# Minibinder variants against a plasmid stabilization system protein

The target was a plasmid stabilization system protein from Gammaproteobacteria.

Target sequence: MRGYRLSPQAEQTLEDVISWTIEHFGVGQAERYKDQLISRLAELAANEMPHGLTCSGLLAGQRDVVDLEYYREGRHYIIYRNTFDEILVLDFVHGSRDLKAILDELS

Starting binder sequence: MTIEEVLEAIRERAERYARETGDHQSLLLARFAERALERFREDGNAERAVERLRLKFAVFRSGLPAEIVGLFRELISLVKRA

Co-folded model of the target and the binder:
Amino acid sequence: MRGYRLSPQAEQTLEDVISWTIEHFGVGQAERYKDQLISRLAELAANEMPHGLTCSGLLAGQRDVVDLEYYREGRHYIIYRNTFDEILVLDFVHGSRDLKAILDELS
Amino acid sequence: MTIEEVLEAIRERAERYARETGDHQSLLLARFAERALERFREDGNAERAVERLRLKFAVFRSGLPAEIVGLFRELISLVKRA
């Protein structure tokens, strides 16, 4: 079964998201949100519905970013490379951030 | 054991378990313990560093081996006595 991996940056971001959620909403909410994110990662890795979106549409097509996708889950975009064997999670980006600018930097 | 020694043991044991089993959450816990140890070495605030790790442990603890759970219990006990 296809799985996912987190990059070092994604690991750091996930730690920060969980810490922030604990601080503002408590451990129970943080556990639920962590489960929500991890379940979605497993679903994306299994290539099941729902599907992520390709970043080529967001970047206006000039930079063909084969296998770079994003999916909005809760308050964050999940940014990942969708390869034949796995998804590699590059980062989690808060929905208020400039997604296009961040994707330009990653590509 | 000191707080520093328990933190290092948690990091090492969680990383080893992750390597042996492929368990991704144990790998994340090892990284969290590593960061907690770094913060403790930088500012000496055992209660803050340990409390942040304990809270993350509560979020990620499902499926961890008894040895690692025992180390977290010892860590919590050490902080409460200090």

All structures and effects reported here come from computed predictions of the interface, not from measurements.

## The contact face of binder helices 2 and 3

Q25R+L27Y+V59T was predicted to destabilize the complex relative to the starting design, the first incumbent. Binder Val59 had sat among target Ile18, Ile22, Ala30, Glu31 and Lys34, whereas Gln25 only grazed the target and Leu27 made no lasting contact. Threonine may have brought a poorly satisfied hydroxyl into a largely nonpolar patch, but the variant could not be placed reliably and no mutation was isolated.

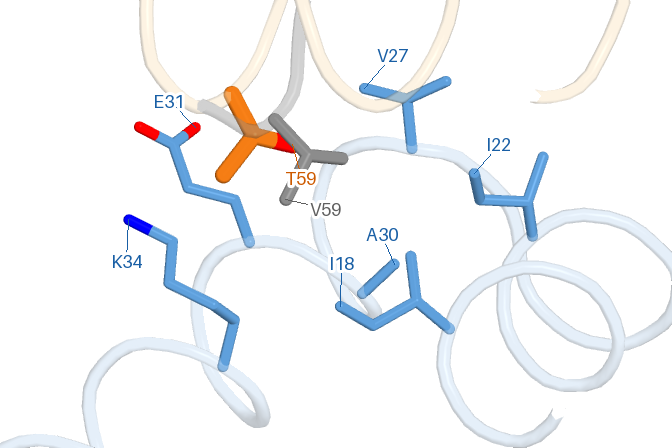
V59T overlaid on the incumbent's pose near target Ile18, Ile22 and Ala30, with the old side chain gray, the new one orange and target residues blue. These views use one predicted model apiece and draw its polar contacts as dashes; the text goes by what most predictions agree on, which may be fewer bonds.

With R35G+L55I+K56T, the modelled interface was essentially unchanged. Glycine removed binder Arg35's hydrogen bond to target Gln12 and salt bridge to Glu15. Binder position 55 shifted from target Ile22 to Ser19, and Thr56 lay against Glu15 and Ile18 without the lysine's polar bonds. New packing by binder Leu28 and Phe32 may have offset the losses. The incumbent was retained.

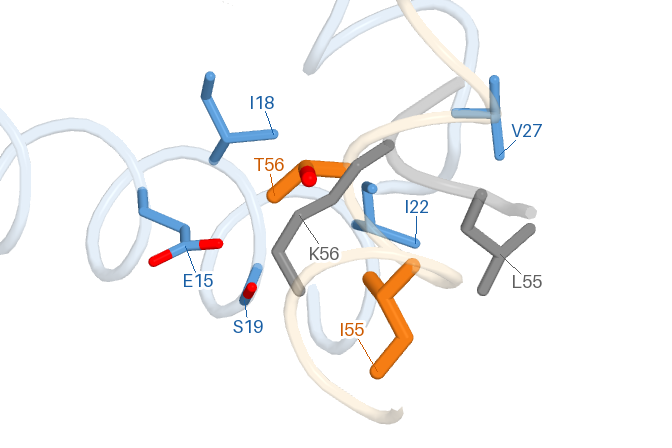
K56T and L55I near target Glu15, Ile18, Ser19 and Ile22.

## Binder helix 2 opposite target Glu11 and Glu15

R35H had no appreciable predicted effect and was not adopted. The histidine touched target Glu15 and hydrogen-bonded to it, replacing the arginine's salt bridge and giving up Gln12. A charged partner at this position therefore seemed dispensable.

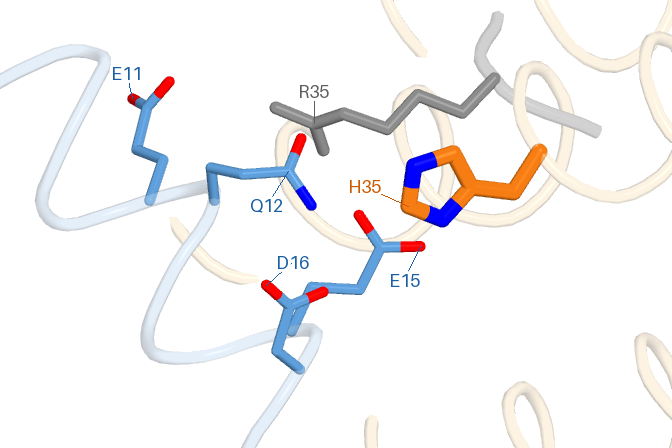
R35H with target Glu11, Gln12, Glu15 and Asp16.

F32N likewise left the modelled interface about level, and the incumbent stayed. Binder Phe32 had rested against target Glu15, and the neutral amide formed a hydrogen bond to that residue instead. Elsewhere, binder His24 gained hydrogen bonds to target Glu11 and the Leu6 backbone, while Arg35 lost its hold on Gln12.

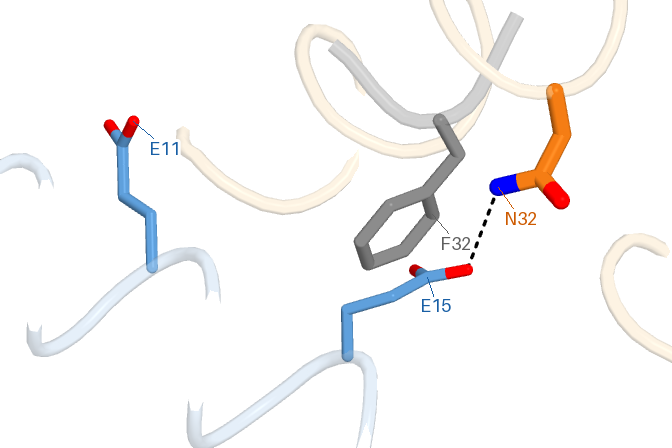
F32N beside target Glu11 and Glu15.

The modelled interface deteriorated with F32D, for which no dependable arrangement emerged. Aspartate is close to asparagine in size but carries a negative charge, so repulsion from target Glu15 and nearby Glu11 was a plausible cause.

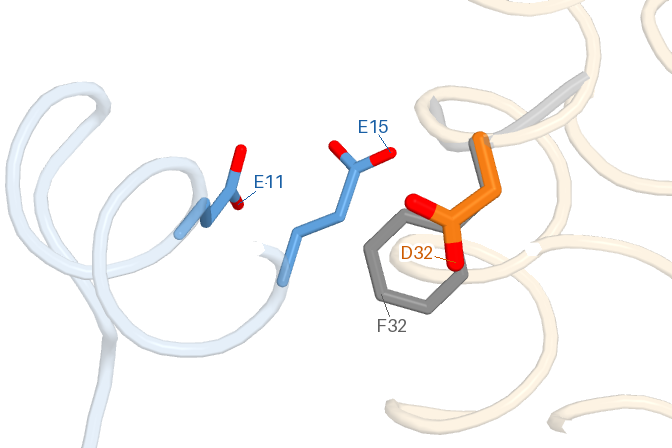
F32D overlaid on the incumbent's pose, with target Glu11 and Glu15.

H24W+R31Y+R35L was predicted to destabilize the complex. In the incumbent, binder His24 met target Tyr4, Arg31 met Glu11, and Arg35 engaged Gln12 and Glu15. Removing two positive charges opposite this acidic stretch may have been costly, as may the bulk of tryptophan. The variant's position was too uncertain to distinguish these explanations.

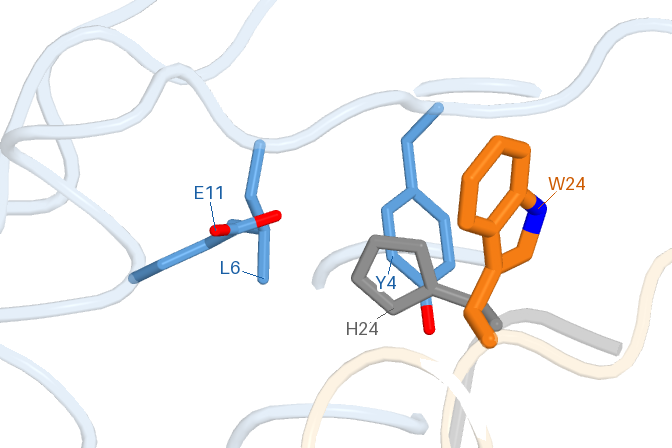
H24W overlaid on the incumbent's pose, near target Tyr4, Leu6 and Glu11.

For L27P+L28M+F32V, the prediction was again a less stable complex, and its geometry was unresolved. Binder Leu28 had contacted target Leu14, and Phe32 had contacted Glu15. Although position 27 had no stable partner, proline lacks a backbone amide hydrogen and could have distorted helix 2 next to both contacts.

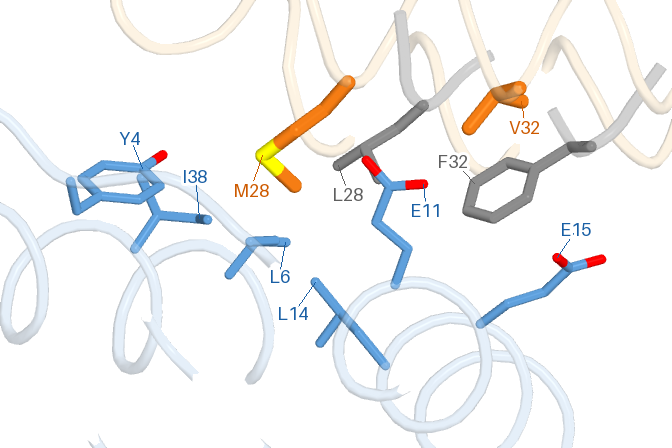
L28M and F32V near target Glu11, Leu14, Glu15 and Ile38.

## The nonpolar patch around target Leu14 and Ile18, and its rim

L28F+F60R caused the modelled interface to deteriorate. Binder Phe60, on helix 3, had lain against target Ile18 and Lys34, so arginine would have put a positive charge beside a hydrocarbon side chain and another positive charge. The larger ring at position 28 might also have crowded target Leu14. Without a credible placement, both remained inferences.

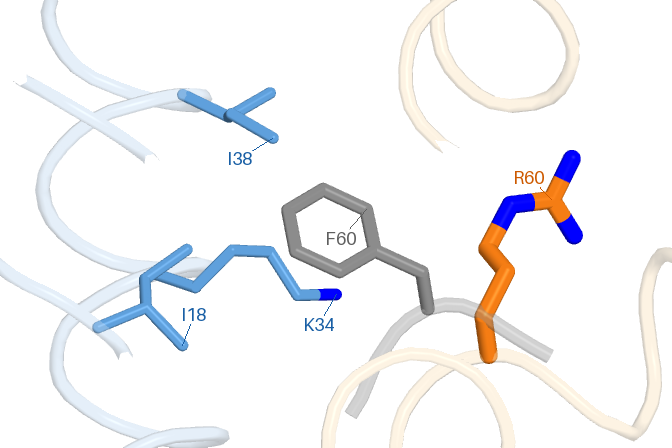
F60R overlaid on the incumbent's pose, with target Ile18, Lys34 and Ile38.

Destabilization was also predicted for R31E+F32L+F60L, whose new contacts could not be established. The glutamate reversed the binder's charge opposite target Glu11, and the leucines replaced rings that had covered target Glu15, Ile18 and Lys34. Either repulsion or poorer packing could have contributed.

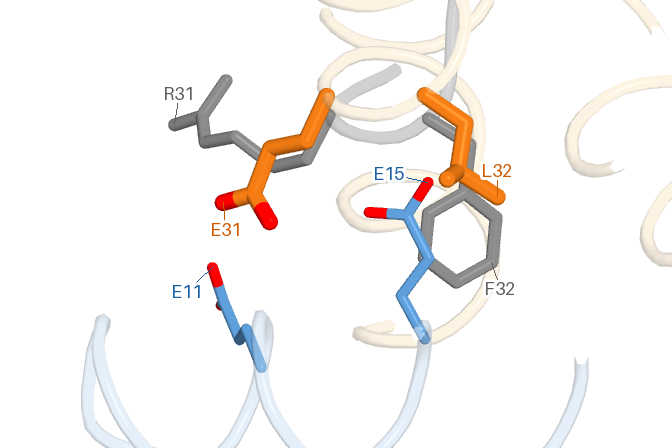
F32L and R31E overlaid on the incumbent's pose, with target Glu11 and Glu15.

The modelled interface deteriorated under L55F+F60V. These mutations enlarged the binder side chain facing target Ile22 and shrank the one facing Ile18 and Lys34. Both sites stayed nonpolar, which suggested that shape mattered, although the model offered no trustworthy structure to confirm it.

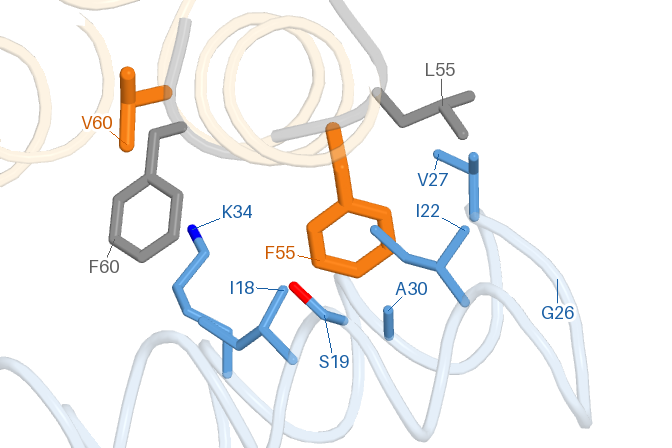
L55F and F60V overlaid on the incumbent's pose, near target Ile18, Ile22 and Lys34.

F32L alone was predicted to destabilize the complex and yielded no settled placement. It could thus have accounted for the result of R31E+F32L+F60L. Since asparagine was tolerated, loss of the ring was not a sufficient explanation. Leucine may have offered target Glu15 neither a flat aromatic surface nor a hydrogen bond donor.

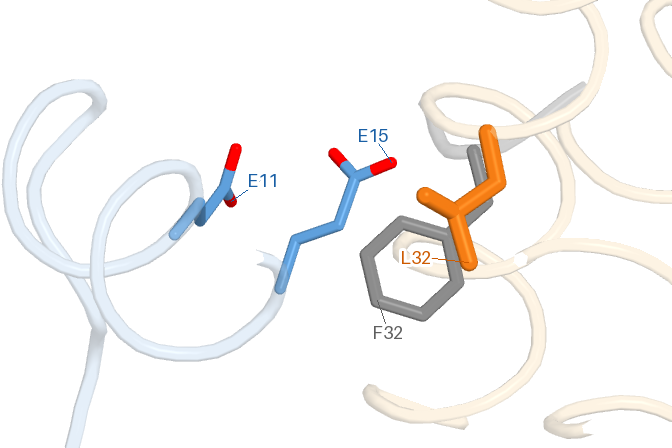
F32L overlaid on the incumbent's pose, beside target Glu11 and Glu15.

A58Y was predicted to be roughly neutral, so the starting design remained the incumbent. Binder Ala58 only brushed target Val27, and the much larger tyrosine did no more than brush Val27 and Glu31. Binder Arg35 also lost its contacts with target Gln12. The added bulk at this edge apparently found little to fill.

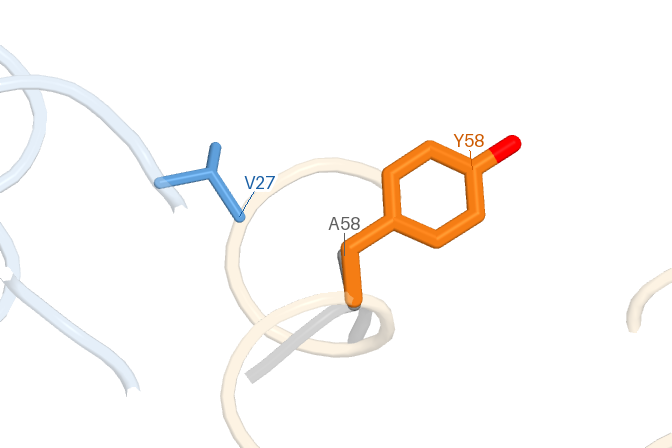
A58Y next to target Val27.

## Binder positions 25 and 56 and the two target helices

Q25H+E51R was predicted to stabilize the complex and became the incumbent. Where binder Gln25 had scarcely reached target Lys34, histidine hydrogen-bonded to it and fitted against Lys34, Asp35 and Ile38. Binder His24 also gained a hydrogen bond to target Tyr4, Leu28 reached Ile38, and Phe32 reached Ile18. Position 51 had no consistent contact before or after. The contacts pointed to the histidine, but the charge reversal could also have helped near an acidic target surface.

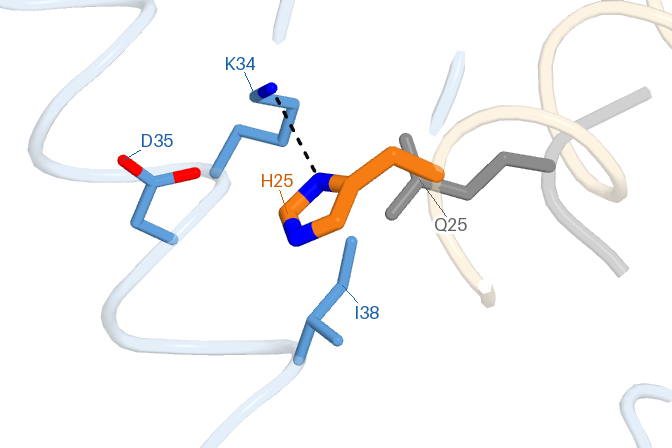
Q25H with target Lys34, Asp35 and Ile38.

On this background, K56T improved the modelled interface greatly and was carried forward. Binder Lys56 had formed a salt bridge with target Glu15 and hydrogen bonds to its backbone and to Ser19. Threonine gave these up and simply packed against Ile18 and Ser19. Binder Leu55 gained contacts with target Ser19 and Glu23, and the Val59 backbone bonded to Lys34, although some packing by His25, Leu28 and Phe60 was lost.

The shorter side chain may have let helix 3 settle more snugly. The same mutation had brought no net gain in R35G+L55I+K56T, so its benefit appeared to depend on the surrounding residues.

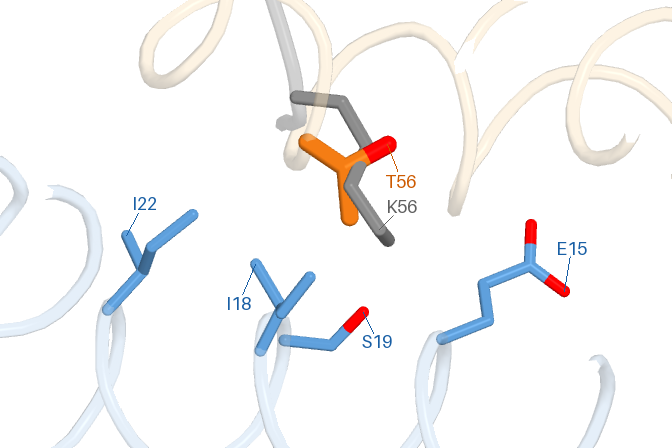
K56T among target Glu15, Ile18, Ser19 and Ile22.

With H25N, the modelled interface deteriorated, and the histidine was kept. Asparagine preserved the hydrogen bond to target Lys34 but no longer touched Asp35 or Ile38, and binder Arg35 lost its packing with target Glu11 and Gln12. This suggested that the ring's surface mattered beyond its hydrogen bond.

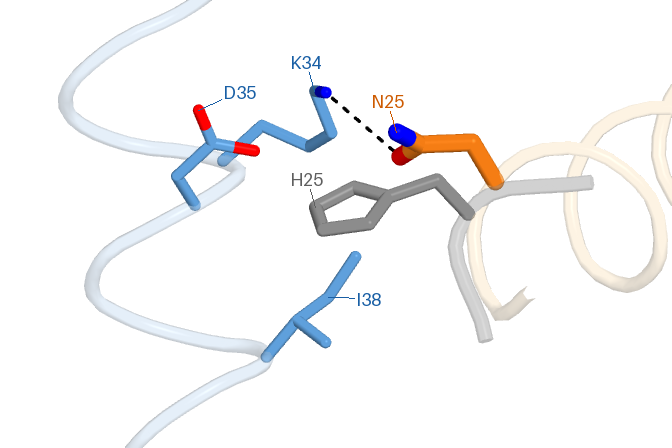
H25N with target Lys34, Asp35 and Ile38.

## Binder positions 28, 52 and 59 and the periphery

L28I+R52G+V59A was predicted to stabilize the complex, and all three mutations passed into the new incumbent. Binder Ile28 kept the contact with target Leu14 and added Ile38. Gly52 gave up the arginine's salt bridge to target Asp16 and its packing with Glu15, while Ala59 retained only Ala30 from the valine's broad footprint.

Elsewhere, the binder's Leu53 backbone bonded to target Glu15, Thr56 touched Glu15, and Arg39 bonded to Gln12, while Arg31 lost a salt bridge to Glu11. Smaller side chains may have allowed helix 3 a closer approach, but no mutation could be credited individually.

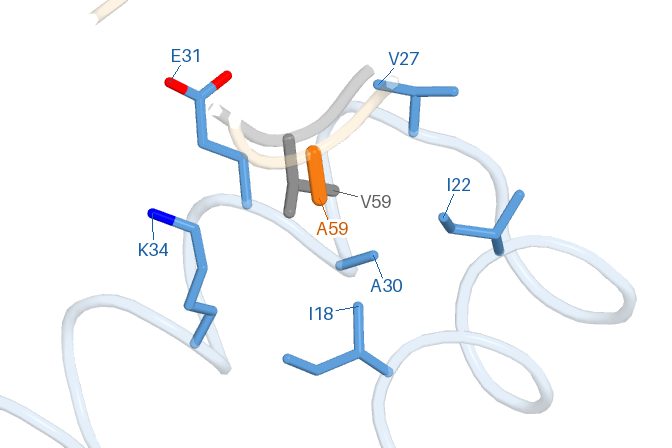
V59A near target Ile18, Ile22, Ala30 and Lys34.

E34D+N45D+K80E made little difference to the predicted stability and was not retained. These binder positions, in helix 2, a loop and helix 4, had no persistent target contact in either form. Binder Arg31 regained its salt bridge to target Glu11 and Arg35 touched that residue again, without evident benefit.

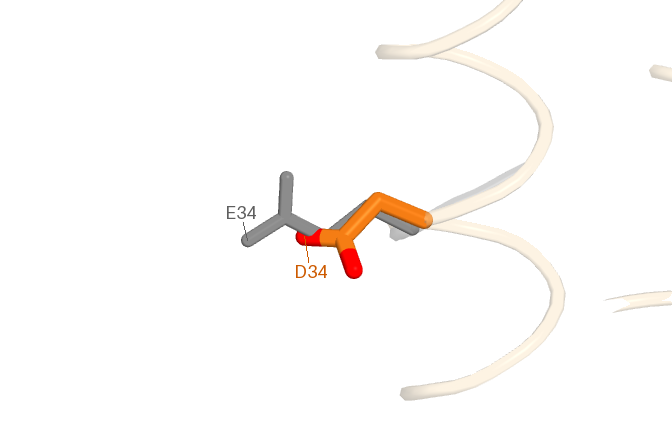
E34D, with no target residue close enough to be drawn.

I28N+G52Q+F60P was predicted to destabilize the complex severely, and no reliable arrangement was found. Asparagine put a polar group where binder Ile28 had met target Leu14 and Ile38, and glutamine restored bulk near Glu15 and Ser19. Proline removed the ring covering target Ile18 and Lys34 and could have disrupted helix 3. Their separate effects were unknown.

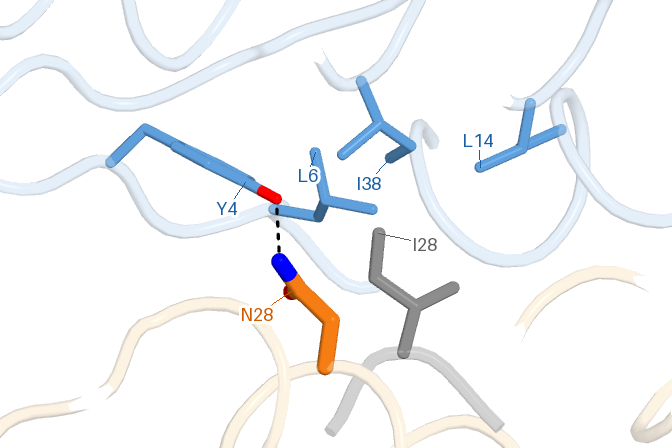
I28N near target Tyr4, Leu6, Leu14 and Ile38.

## The final interface

The best design carried Q25H+L28I+E51R+R52G+K56T+V59A. Its modelled interface was confidently placed and much improved over the start. In this model, binder Arg51 formed a salt bridge with target Glu23 that had been absent when the mutation was introduced.

Final binder sequence: MTIEEVLEAIRERAERYARETGDHHSLILARFAERALERFREDGNAERAVRGLRLTFAAFRSGLPAEIVGLFRELISLVKRA

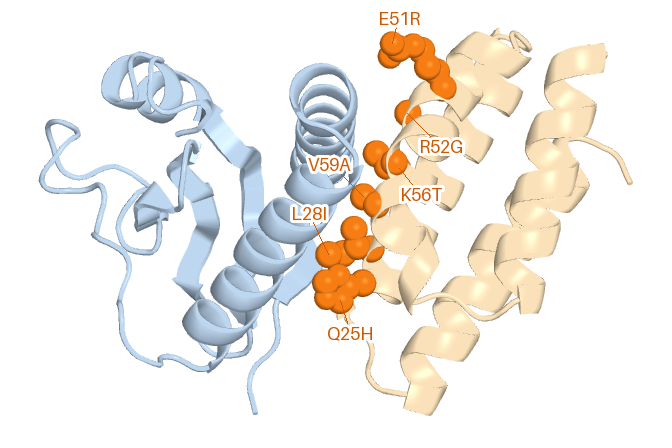
The whole final complex, with the target pale blue, the binder pale orange and side chains that differ from the start as orange spheres.

The predictions favored nonpolar coverage of target Leu14, Ile18 and Ile38 by binder Ile28, Phe32 and Phe60. Every variant that replaced Phe60 fared worse, though each carried other mutations. At binder position 25, histidine was preferred to asparagine, apparently because it combined a hydrogen bond to target Lys34 with packing on Asp35 and Ile38. Binder His24 engaged target Tyr4 alongside it.

On helix 3, the models favored compact side chains. The clearest case was Thr56 against target Glu15, Ile18 and Ser19, with Gly52 and Ala59 supported only as part of a group. Binder Arg31, Arg35 and Arg39 complemented target Glu11 and Glu15, yet individual salt bridges appeared expendable where the fit was good.

The predictions argued against aspartate or leucine at binder position 32, where phenylalanine and asparagine were both accommodated. Less directly, they disfavored proline in the contact helices and polar residues at position 28. Extra bulk at position 58 and added acidity away from the interface offered no predicted gain.